# Reading a minibinder interface on a toluene tolerance protein

The binder covers a surface of helices, strands and connecting loops on the toluene tolerance protein from Ectothiorhodospiraceae, where nonpolar side chains lie among charged and polar ones. It is a minibinder of 64 residues with three helices.

Target sequence: MRFLRLQSLLLLMSAALAFGAVAQANPGDPVEVVQTSANRVLQLLRDNEDRLNSDSRFVYDLVEEEILPLVDVEGMSRLILARHWRTATPEQRERFVEAFTDTMVRAYAGQLAEHADKRIIVNERRSRTDGNRASVATEIVVGQGRPNIPVVYDLRVVDGKWKAFNLTVESWSLVTNFRTSFGNEIESARSEAEGLENLIQRLERRDGALVEEAVGS

Starting binder sequence: SILDDDDDDDKEEIRYILRHAPPHEDEKGIELQNTLMKVLMGDDNVEIEDEDIMLFVFILLSFF

This is the structural model for those sequences.
């Protein structure tokens, strides 16, 4: 009887793996991916308003669990660093991706309560799907008679899933802004190698400082 | 050119972005870029009187 239970468990694990691979064969509609994620995040924020200012771990965990799985952080980091990505060692690439991502998430979590009342509308008519790339046009509803703010998410298929690799507010791209800013910082150093290492260490120190602020409060 | 720093596959992703976000060199764009870096990197306390710039910074940061 114990032997039969072990065989049954192994069969269930094998079926789950095969089912998972089939489920990733069709990434679905990128408009629906963005709309579903935005609606879920906004619902979680509304249902937990009392925690937004008082529980920084809740906000960080929400972003890590609900948003990051839909972001191609490595691909975006590569586009930001451009030729400096090719100069980076595998260790430096991993350190940059982790430090930049964590710093962005912690900075976002610190601002979330001030803007949790904003709403997002997906504009399907202005959205486009071009094979394994897509742009999902949205508008942030500010309210109080102010114009909506156009925001475009650029997505591509990564491992059978739509993942975002850029965001543009009106005409200002996240990727191109960081590419300019980080590129300038790297190139201002005595050498590219020193500049890249200094940038990574600065991001790592910034992430550590943000963690200490959250814990020390 | 902005594309010369990318390999061929990454050039297509940058071209995709530039279709709706061409390079900007106006004063608002420079202020947004500087404010985004100050908020992210904590170089000094951010005291921005233009609420629209801060909202744009928040939206850019909300990508994550």
């Amino acid at each position: 009887m114990r032997f039969l239970r072990l065989q049954s468990l192994l069969l269930l694990m094998s079926a789950a793996l095969a089912f998972g691979a089939v489920a990733q064969a069709n990434p679905g509609d990128p408009v629906e991916v963005v709309q579903t994620s935005a609606n879920r995040v906004l619902q979680l924020l509304r249902d937990n308003e009392d925690r937004l200012n008082s529980d920084s771990r809740f906000v960080y965990d929400l972003v890590e669990e609900e948003i990051l799985p839909l972001v191609d952080v490595e691909g975006m980091s590569r586009l930001i660093l451009a030729r400096h990505w090719r100069t980076a060692t595998p260790e430096q690439r991993e350190r940059f991706v982790e430090a930049f991502t964590d710093t962005m998430v912690r900075a976002y979590a610190g601002q979330l309560a001030e803007h949790a009342d904003k709403r997002i509308i997906v504009n399907e008519r202005r959205s486009r799907t071009d094979g394994n790339r897509a742009s999902v046009a949205t508008e942030i509803v500010v309210g109080q008679g102010r114009p909506n703010i156009p925001v475009v998410y650029d997505l591509r298929v990564v491992d059978g899933k739509w993942k975002a690799f850029n965001l543009t507010v009106e005409s200002w791209s996240l990727v191109t802004n960081f590419r300019t800013s980080f590129g300038n910082e790297i190139e201002s150093a005595r050498s590219e190698a020193e500049g890249l290492e200094n940038l990574i260490q600065r991001l790592e120190r910034r992430d550590g400082a943000l963690v200490e602020e959250a814990v020390g409060s | 050119s902005i594309l010369d720093d990318d390999d061929d596959d990454d050039k297509e992703e940058i071209r995709y972005i530039l279709r709706h976000a061409p390079p900007h060199e106006d004063e608002k764009g420079i202020e947004l870029q500087n404010t985004l870096m100050k908020v992210l990197m904590g170089d000094d306390n951010v005291e921005i009187e233009d609420e629209d710039i801060m909202l744009f910074v928040f939206i850019l940061l909300s990508f994550f």

Every structure and binding outcome described here comes from computational prediction, and none has been measured. Each round compares a variant with the baseline, the best design so far. Mutations are always in the binder, and the partners they contact belong to the target.

## Round 1

Problem: Binder L61, in helix 3, rests against target M104 and Y108, and the terminal F64 against M76 and M104. What does L61I/F64V do?

Solution: Predicted binding is weaker, so the baseline stays. I61 lies against target Q111, V64 makes a backbone hydrogen bond to Y108, and neither reaches the methionines. Lost nonpolar packing is the likely cost, though the two mutations cannot be judged separately.

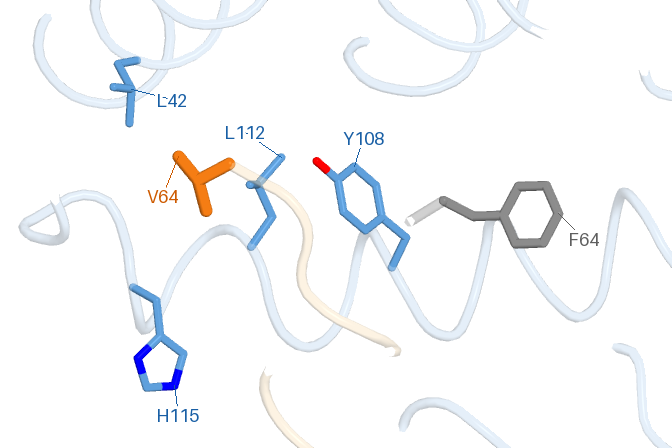
F64V near target L42, Y108, L112 and H115, with the old binder overlaid on the new pose, the old side chain gray, the new one orange and target residues blue. Dashes in these pictures mark polar contacts in a single prediction; the text counts only contacts that most of the models share.

## Round 2

Problem: In helix 3, F58 lies against target Y108, L112 and H115. How does F58S fare?

Solution: The prediction is essentially unchanged, and F58 stays. Serine keeps the H115 contact and hydrogen-bonds to target Q111 and H115, which may compensate for the missing ring.

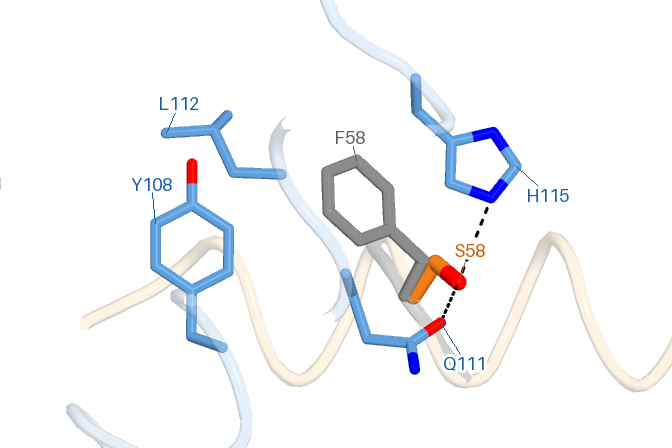
F58S beside target Y108, Q111, L112 and H115.

## Round 3

Problem: Binder I59, also in helix 3, meets the target strand residues I149, V151 and V169. What follows from I59L?

Solution: The designs come out level, and I59 is retained. Leucine gives up those contacts and only grazes target Y153. The contacts do not explain why this costs so little.

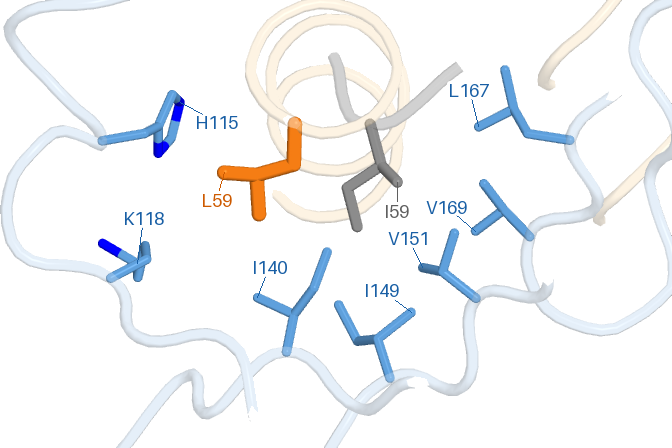
I59L among target I140, I149, V151 and V169.

## Round 4

Problem: H20 in helix 1 touches target V152 and hydrogen-bonds to D154, while G29 in helix 2 just brushes W172. What is the effect of H20E/G29R?

Solution: Predicted binding is about the same, and neither mutation is kept. E20 stays against V152 and forms a salt bridge with target R126, while R29 leans on W172. One polar link may simply replace another.

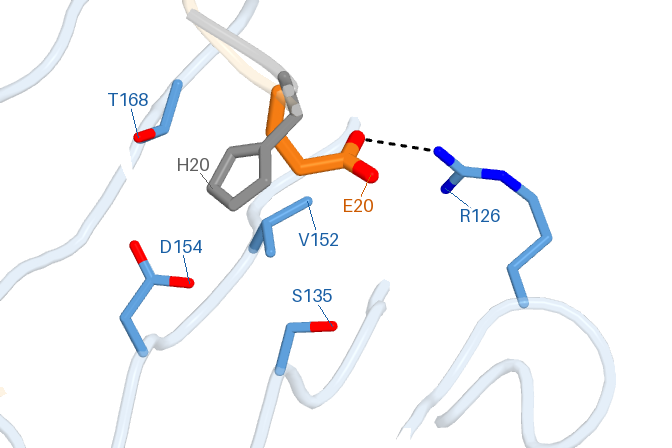
H20E with target R126, V152 and D154.

## Round 5

Problem: M41, in helix 2, sits against target R202 and L203. What happens with M41Q?

Solution: The variant is predicted to bind far worse and is dropped. It cannot be placed reliably on the target, so no new contacts can be read. Glutamine is close to methionine in size, which suggests that its polar amide is the trouble at this site.

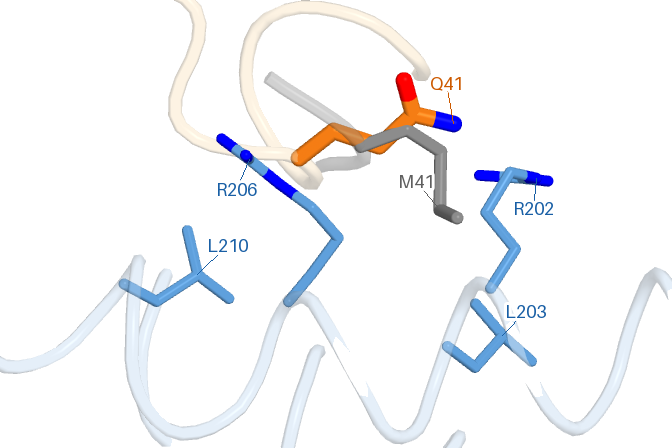
M41Q with target R202, L203, R206 and L210.

## Round 6

Problem: E25, in the loop between helices 1 and 2, has no lasting contact with the target. What does E25P change?

Solution: The mutation is computed to be favorable and joins the baseline. Proline rests against target N177 and T180, and nearby binder P22 now touches S171. Because proline restricts the backbone, it may steady the loop as well as add contact surface.

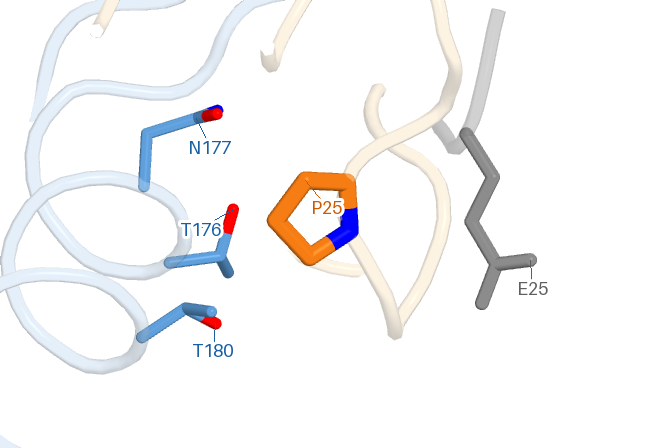
E25P near target T176, N177 and T180, with the old binder overlaid on the new pose.

## Round 7

Problem: Y16 in helix 1 hydrogen-bonds to target D130 and spreads over R133, A134, S135 and F165. How does Y16Q compare?

Solution: It ties in the prediction, and tyrosine stays. Glutamine hydrogen-bonds to target S135, D154 and the A134 backbone, plausibly offsetting the loss of ring packing.

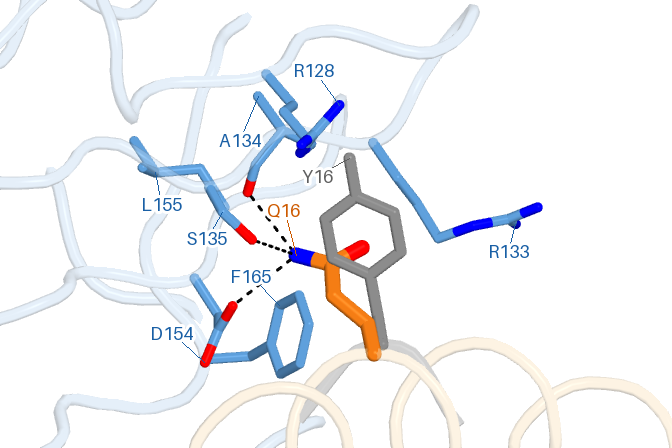
Y16Q beside target R133, A134, S135 and D154.

## Round 8

Problem: V39 in helix 2 now lacks a consistent partner, and F56 in helix 3 touches target V169 and W172. Where does V39I/F56Y land?

Solution: It comes out ahead in the prediction, and both mutations are carried forward. The I39 backbone hydrogen-bonds to target R206, while Y56 contacts I149, V169 and E170 and hydrogen-bonds to E170. Tyrosine seems suited to a nonpolar patch with an acidic edge, but either mutation could account for the gain.

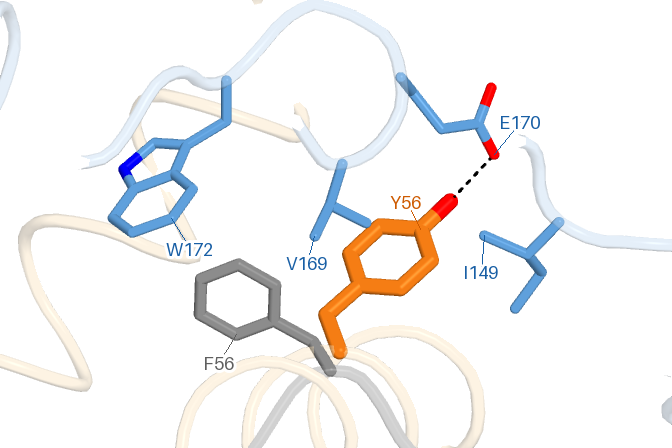
F56Y with target I149, V169, E170 and W172.

## Round 9

Problem: D6, in the opening loop, forms a salt bridge with target R179, and M54 in helix 3 skims E114 and H115. What comes of D6Y/M54K?

Solution: Predicted binding is stronger, and the pair enters the baseline. Y6 lies against target L79, A82 and R179, hydrogen-bonding to R179 and the L79 backbone. K54 makes only glancing contact with Q111, E114 and H115. The ring's added packing is a plausible cause, although lysine near acidic E114 could also help.

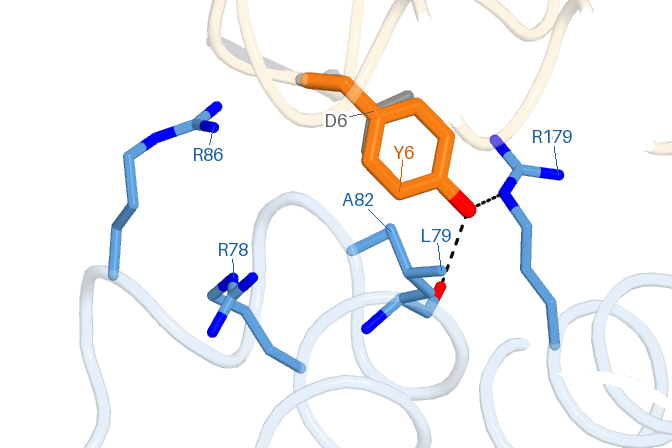
D6Y among target R78, L79, A82, R86 and R179.

## Round 10

Problem: Q33 in helix 2 hydrogen-bonds to target W172 and S181 and touches N177 and F178, while D52 in helix 3 pairs with R146. How does Q33A/D52Q perform?

Solution: It is inferior by the score and is set aside. Alanine scarcely reaches target N177 and S181, and Q52 holds no regular contact. Losing the hydrogen bonds, the salt bridge or both probably explains the drop.

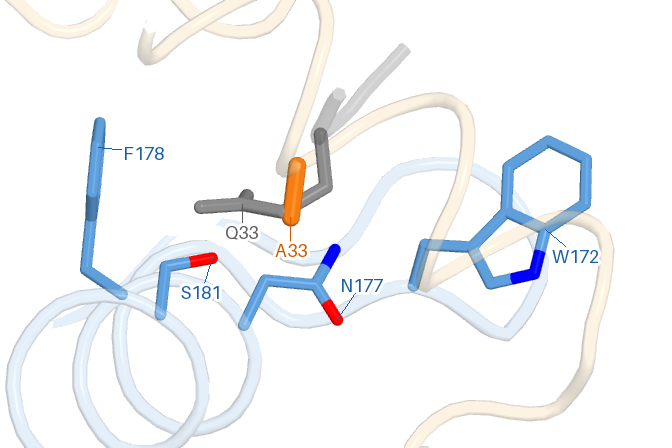
Q33A beside target W172, N177, F178 and S181.

## Round 11

Problem: Binder Y16 covers target D130, R133, A134 and S135, hydrogen-bonding to D130 and the S135 backbone. What does Y16M do?

Solution: The computed result hardly moves, so Y16 remains. Methionine fits against target R133, A134, D154 and F165 without hydrogen bonds. Together with Y16Q, this suggests that the site accepts either packing or polar bonding.

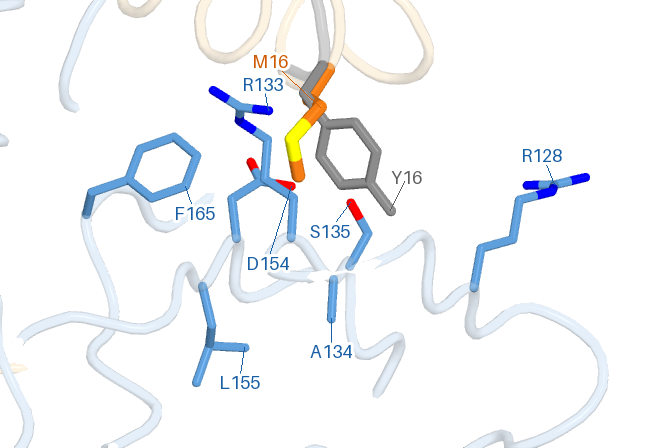
Y16M with target R133, A134, D154 and F165.

## Round 12

Problem: In helix 1, E12 grazes target R133, while H20 touches V152 and hydrogen-bonds to D154. What about E12D/H20M?

Solution: Neither design leads in the prediction, and the baseline stands. D12 forms a salt bridge with target R133, and M20 keeps only the V152 contact. The histidine's hydrogen bond may be dispensable, though a second mutation could mask its loss both here and in round 4.

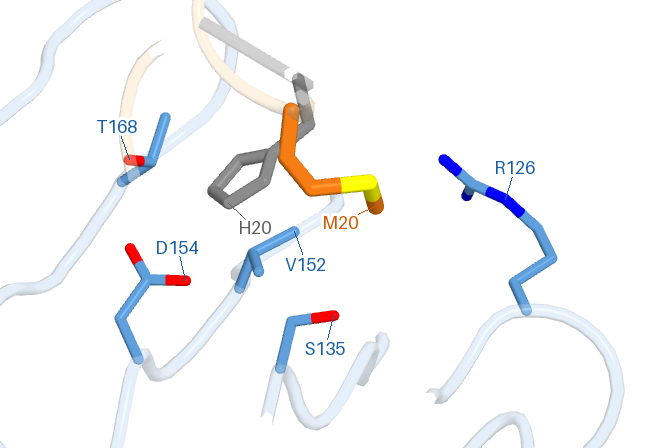
H20M near target S135, V152, D154 and T168.

## Round 13

Problem: E13 in helix 1 lies against target L79 and F165 and forms a salt bridge with R133. Does E13D alter the prediction?

Solution: Predicted binding is comparable, and E13 stays. Aspartate still touches L79 and F165 and pairs with both R133 and R156, so either acid appears able to reach this basic patch.

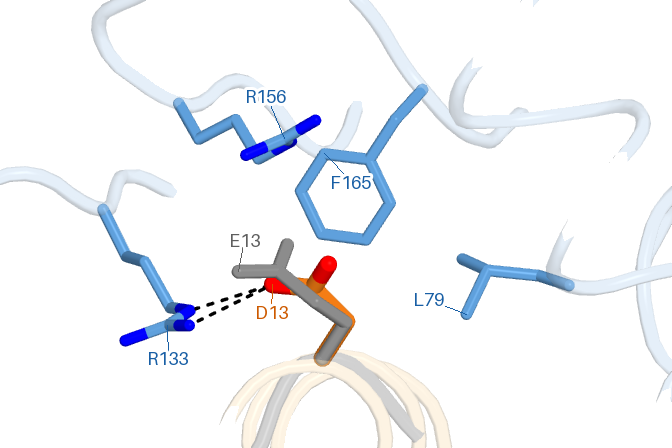
E13D among target L79, R133, R156 and F165.

## Round 14

Problem: I2, in the opening loop, leans on target R179. How does I2E turn out?

Solution: It is on a par by the score and is not adopted. E2 touches R179 and hydrogen-bonds to it through the backbone, but forms no salt bridge. The side chain here probably matters little.

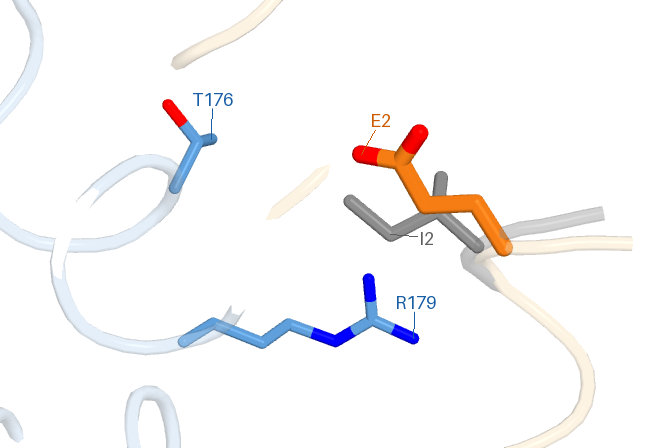
I2E beside target T176 and R179.

## Round 15

Problem: Binder Y6 contacts target L79, A82 and R179, with hydrogen bonds to R179 and the L79 backbone, and I14 in helix 1 touches L79. What results from Y6W/I14N?

Solution: The pair is computed to be unfavorable and is discarded. W6 still meets L79 and A82 but lacks the hydrogen bonds, and N14 trades L79 packing for a hydrogen bond to R179. Binder D5 also loses its hold on target R83. Either mutation may loosen this region.

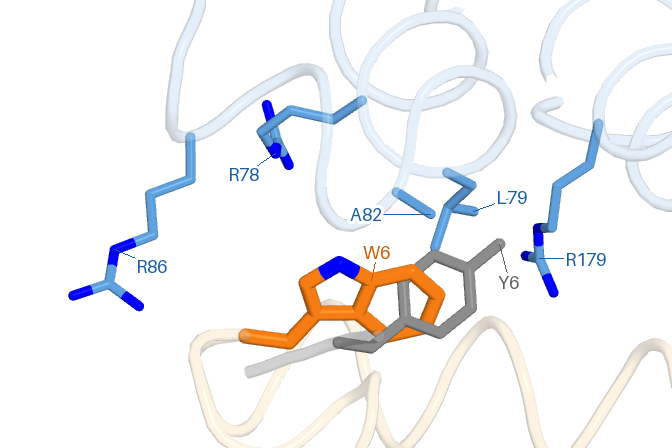
Y6W with target L79, A82, R86 and R179.

## Round 16

Problem: Binder M41 sits against target L199, R202 and L203, with a backbone hydrogen bond to R202, and loop residue N45 hydrogen-bonds to E213. How does M41L/N45D fare?

Solution: The prediction shows no real difference, and the baseline is kept. Leucine retains those packing partners and adds target E185, while D45 loses the link to E213. Set beside M41Q, this suggests that position 41 needs nonpolar character more than methionine itself.

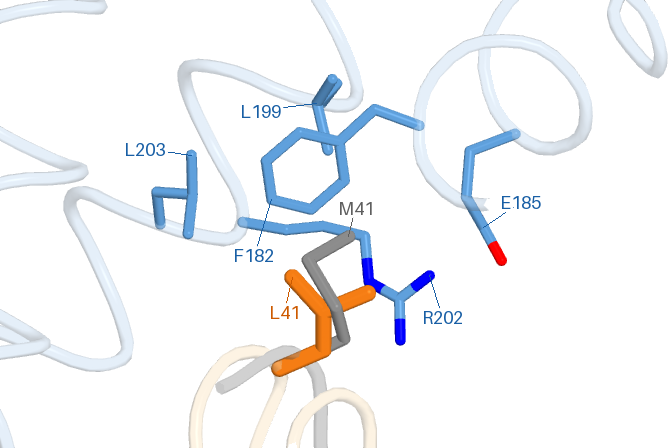
M41L among target E185, L199, R202 and L203.

## Round 17

Problem: I17 in helix 1 rests on target F165, N166 and V175, and binder F58 on target L45, L112, H115 and K118. What is the effect of I17E/F58N?

Solution: The variant comes out behind in the prediction and is not kept. E17 hydrogen-bonds to target S173 and T176 and pairs with R179 but leaves F165 and N166, while N58 touches only H115. The new polar bonds apparently fail to repay the lost packing. The tolerance of F58S points toward I17E, but that round used another substitution and an earlier baseline.

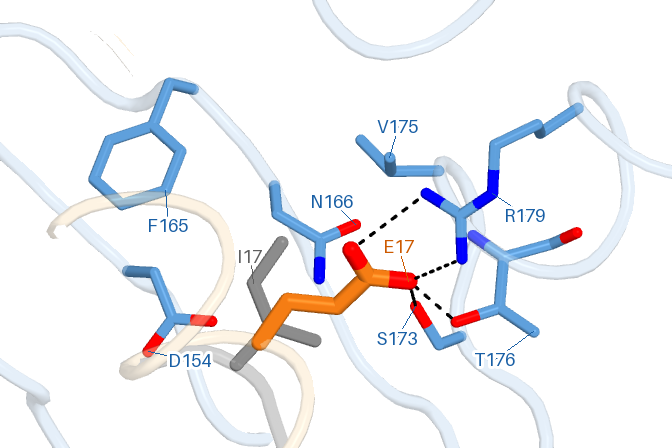
I17E with target F165, N166, S173, V175, T176 and R179.

## What this target wants from a binder

The best design carries D6Y/E25P/V39I/M54K/F56Y. It is predicted to bind far better than the start, and its interface is modelled with confidence.

Final binder sequence: SILDDYDDDDKEEIRYILRHAPPHPDEKGIELQNTLMKILMGDDNVEIEDEDIKLYVFILLSFF

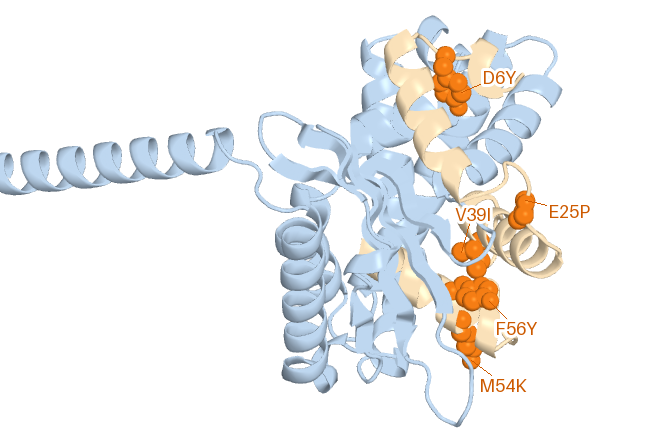
The whole final complex, with the target pale blue, the binder pale orange and side chains that differ from the start as orange spheres.

The predictions favor a nonpolar side chain at binder position 41, methionine or leucine, against target L199 and L203. Paired mutations also support keeping hydrophobic L61 and F64 at the binder's end, and I14 and I17 in helix 1. Binder L36, M37, L40 and F63 add nonpolar packing in the model but are untested.

Around this packing, the predictions favor proline at loop position 25. With less certainty about individual credit, they favor tyrosines at 6 and 56 that both pack and hydrogen-bond, accompanied by I39 and K54, and retention of the polar links from Q33 and D52.

Binder positions 2, 12, 13, 16, 20, 29, 45, 58 and 59 accept at least one substitute with little predicted change. The clearest thing to avoid is glutamine at 41, followed by combinations that remove nonpolar packing or established polar links, even when new hydrogen bonds appear in their place.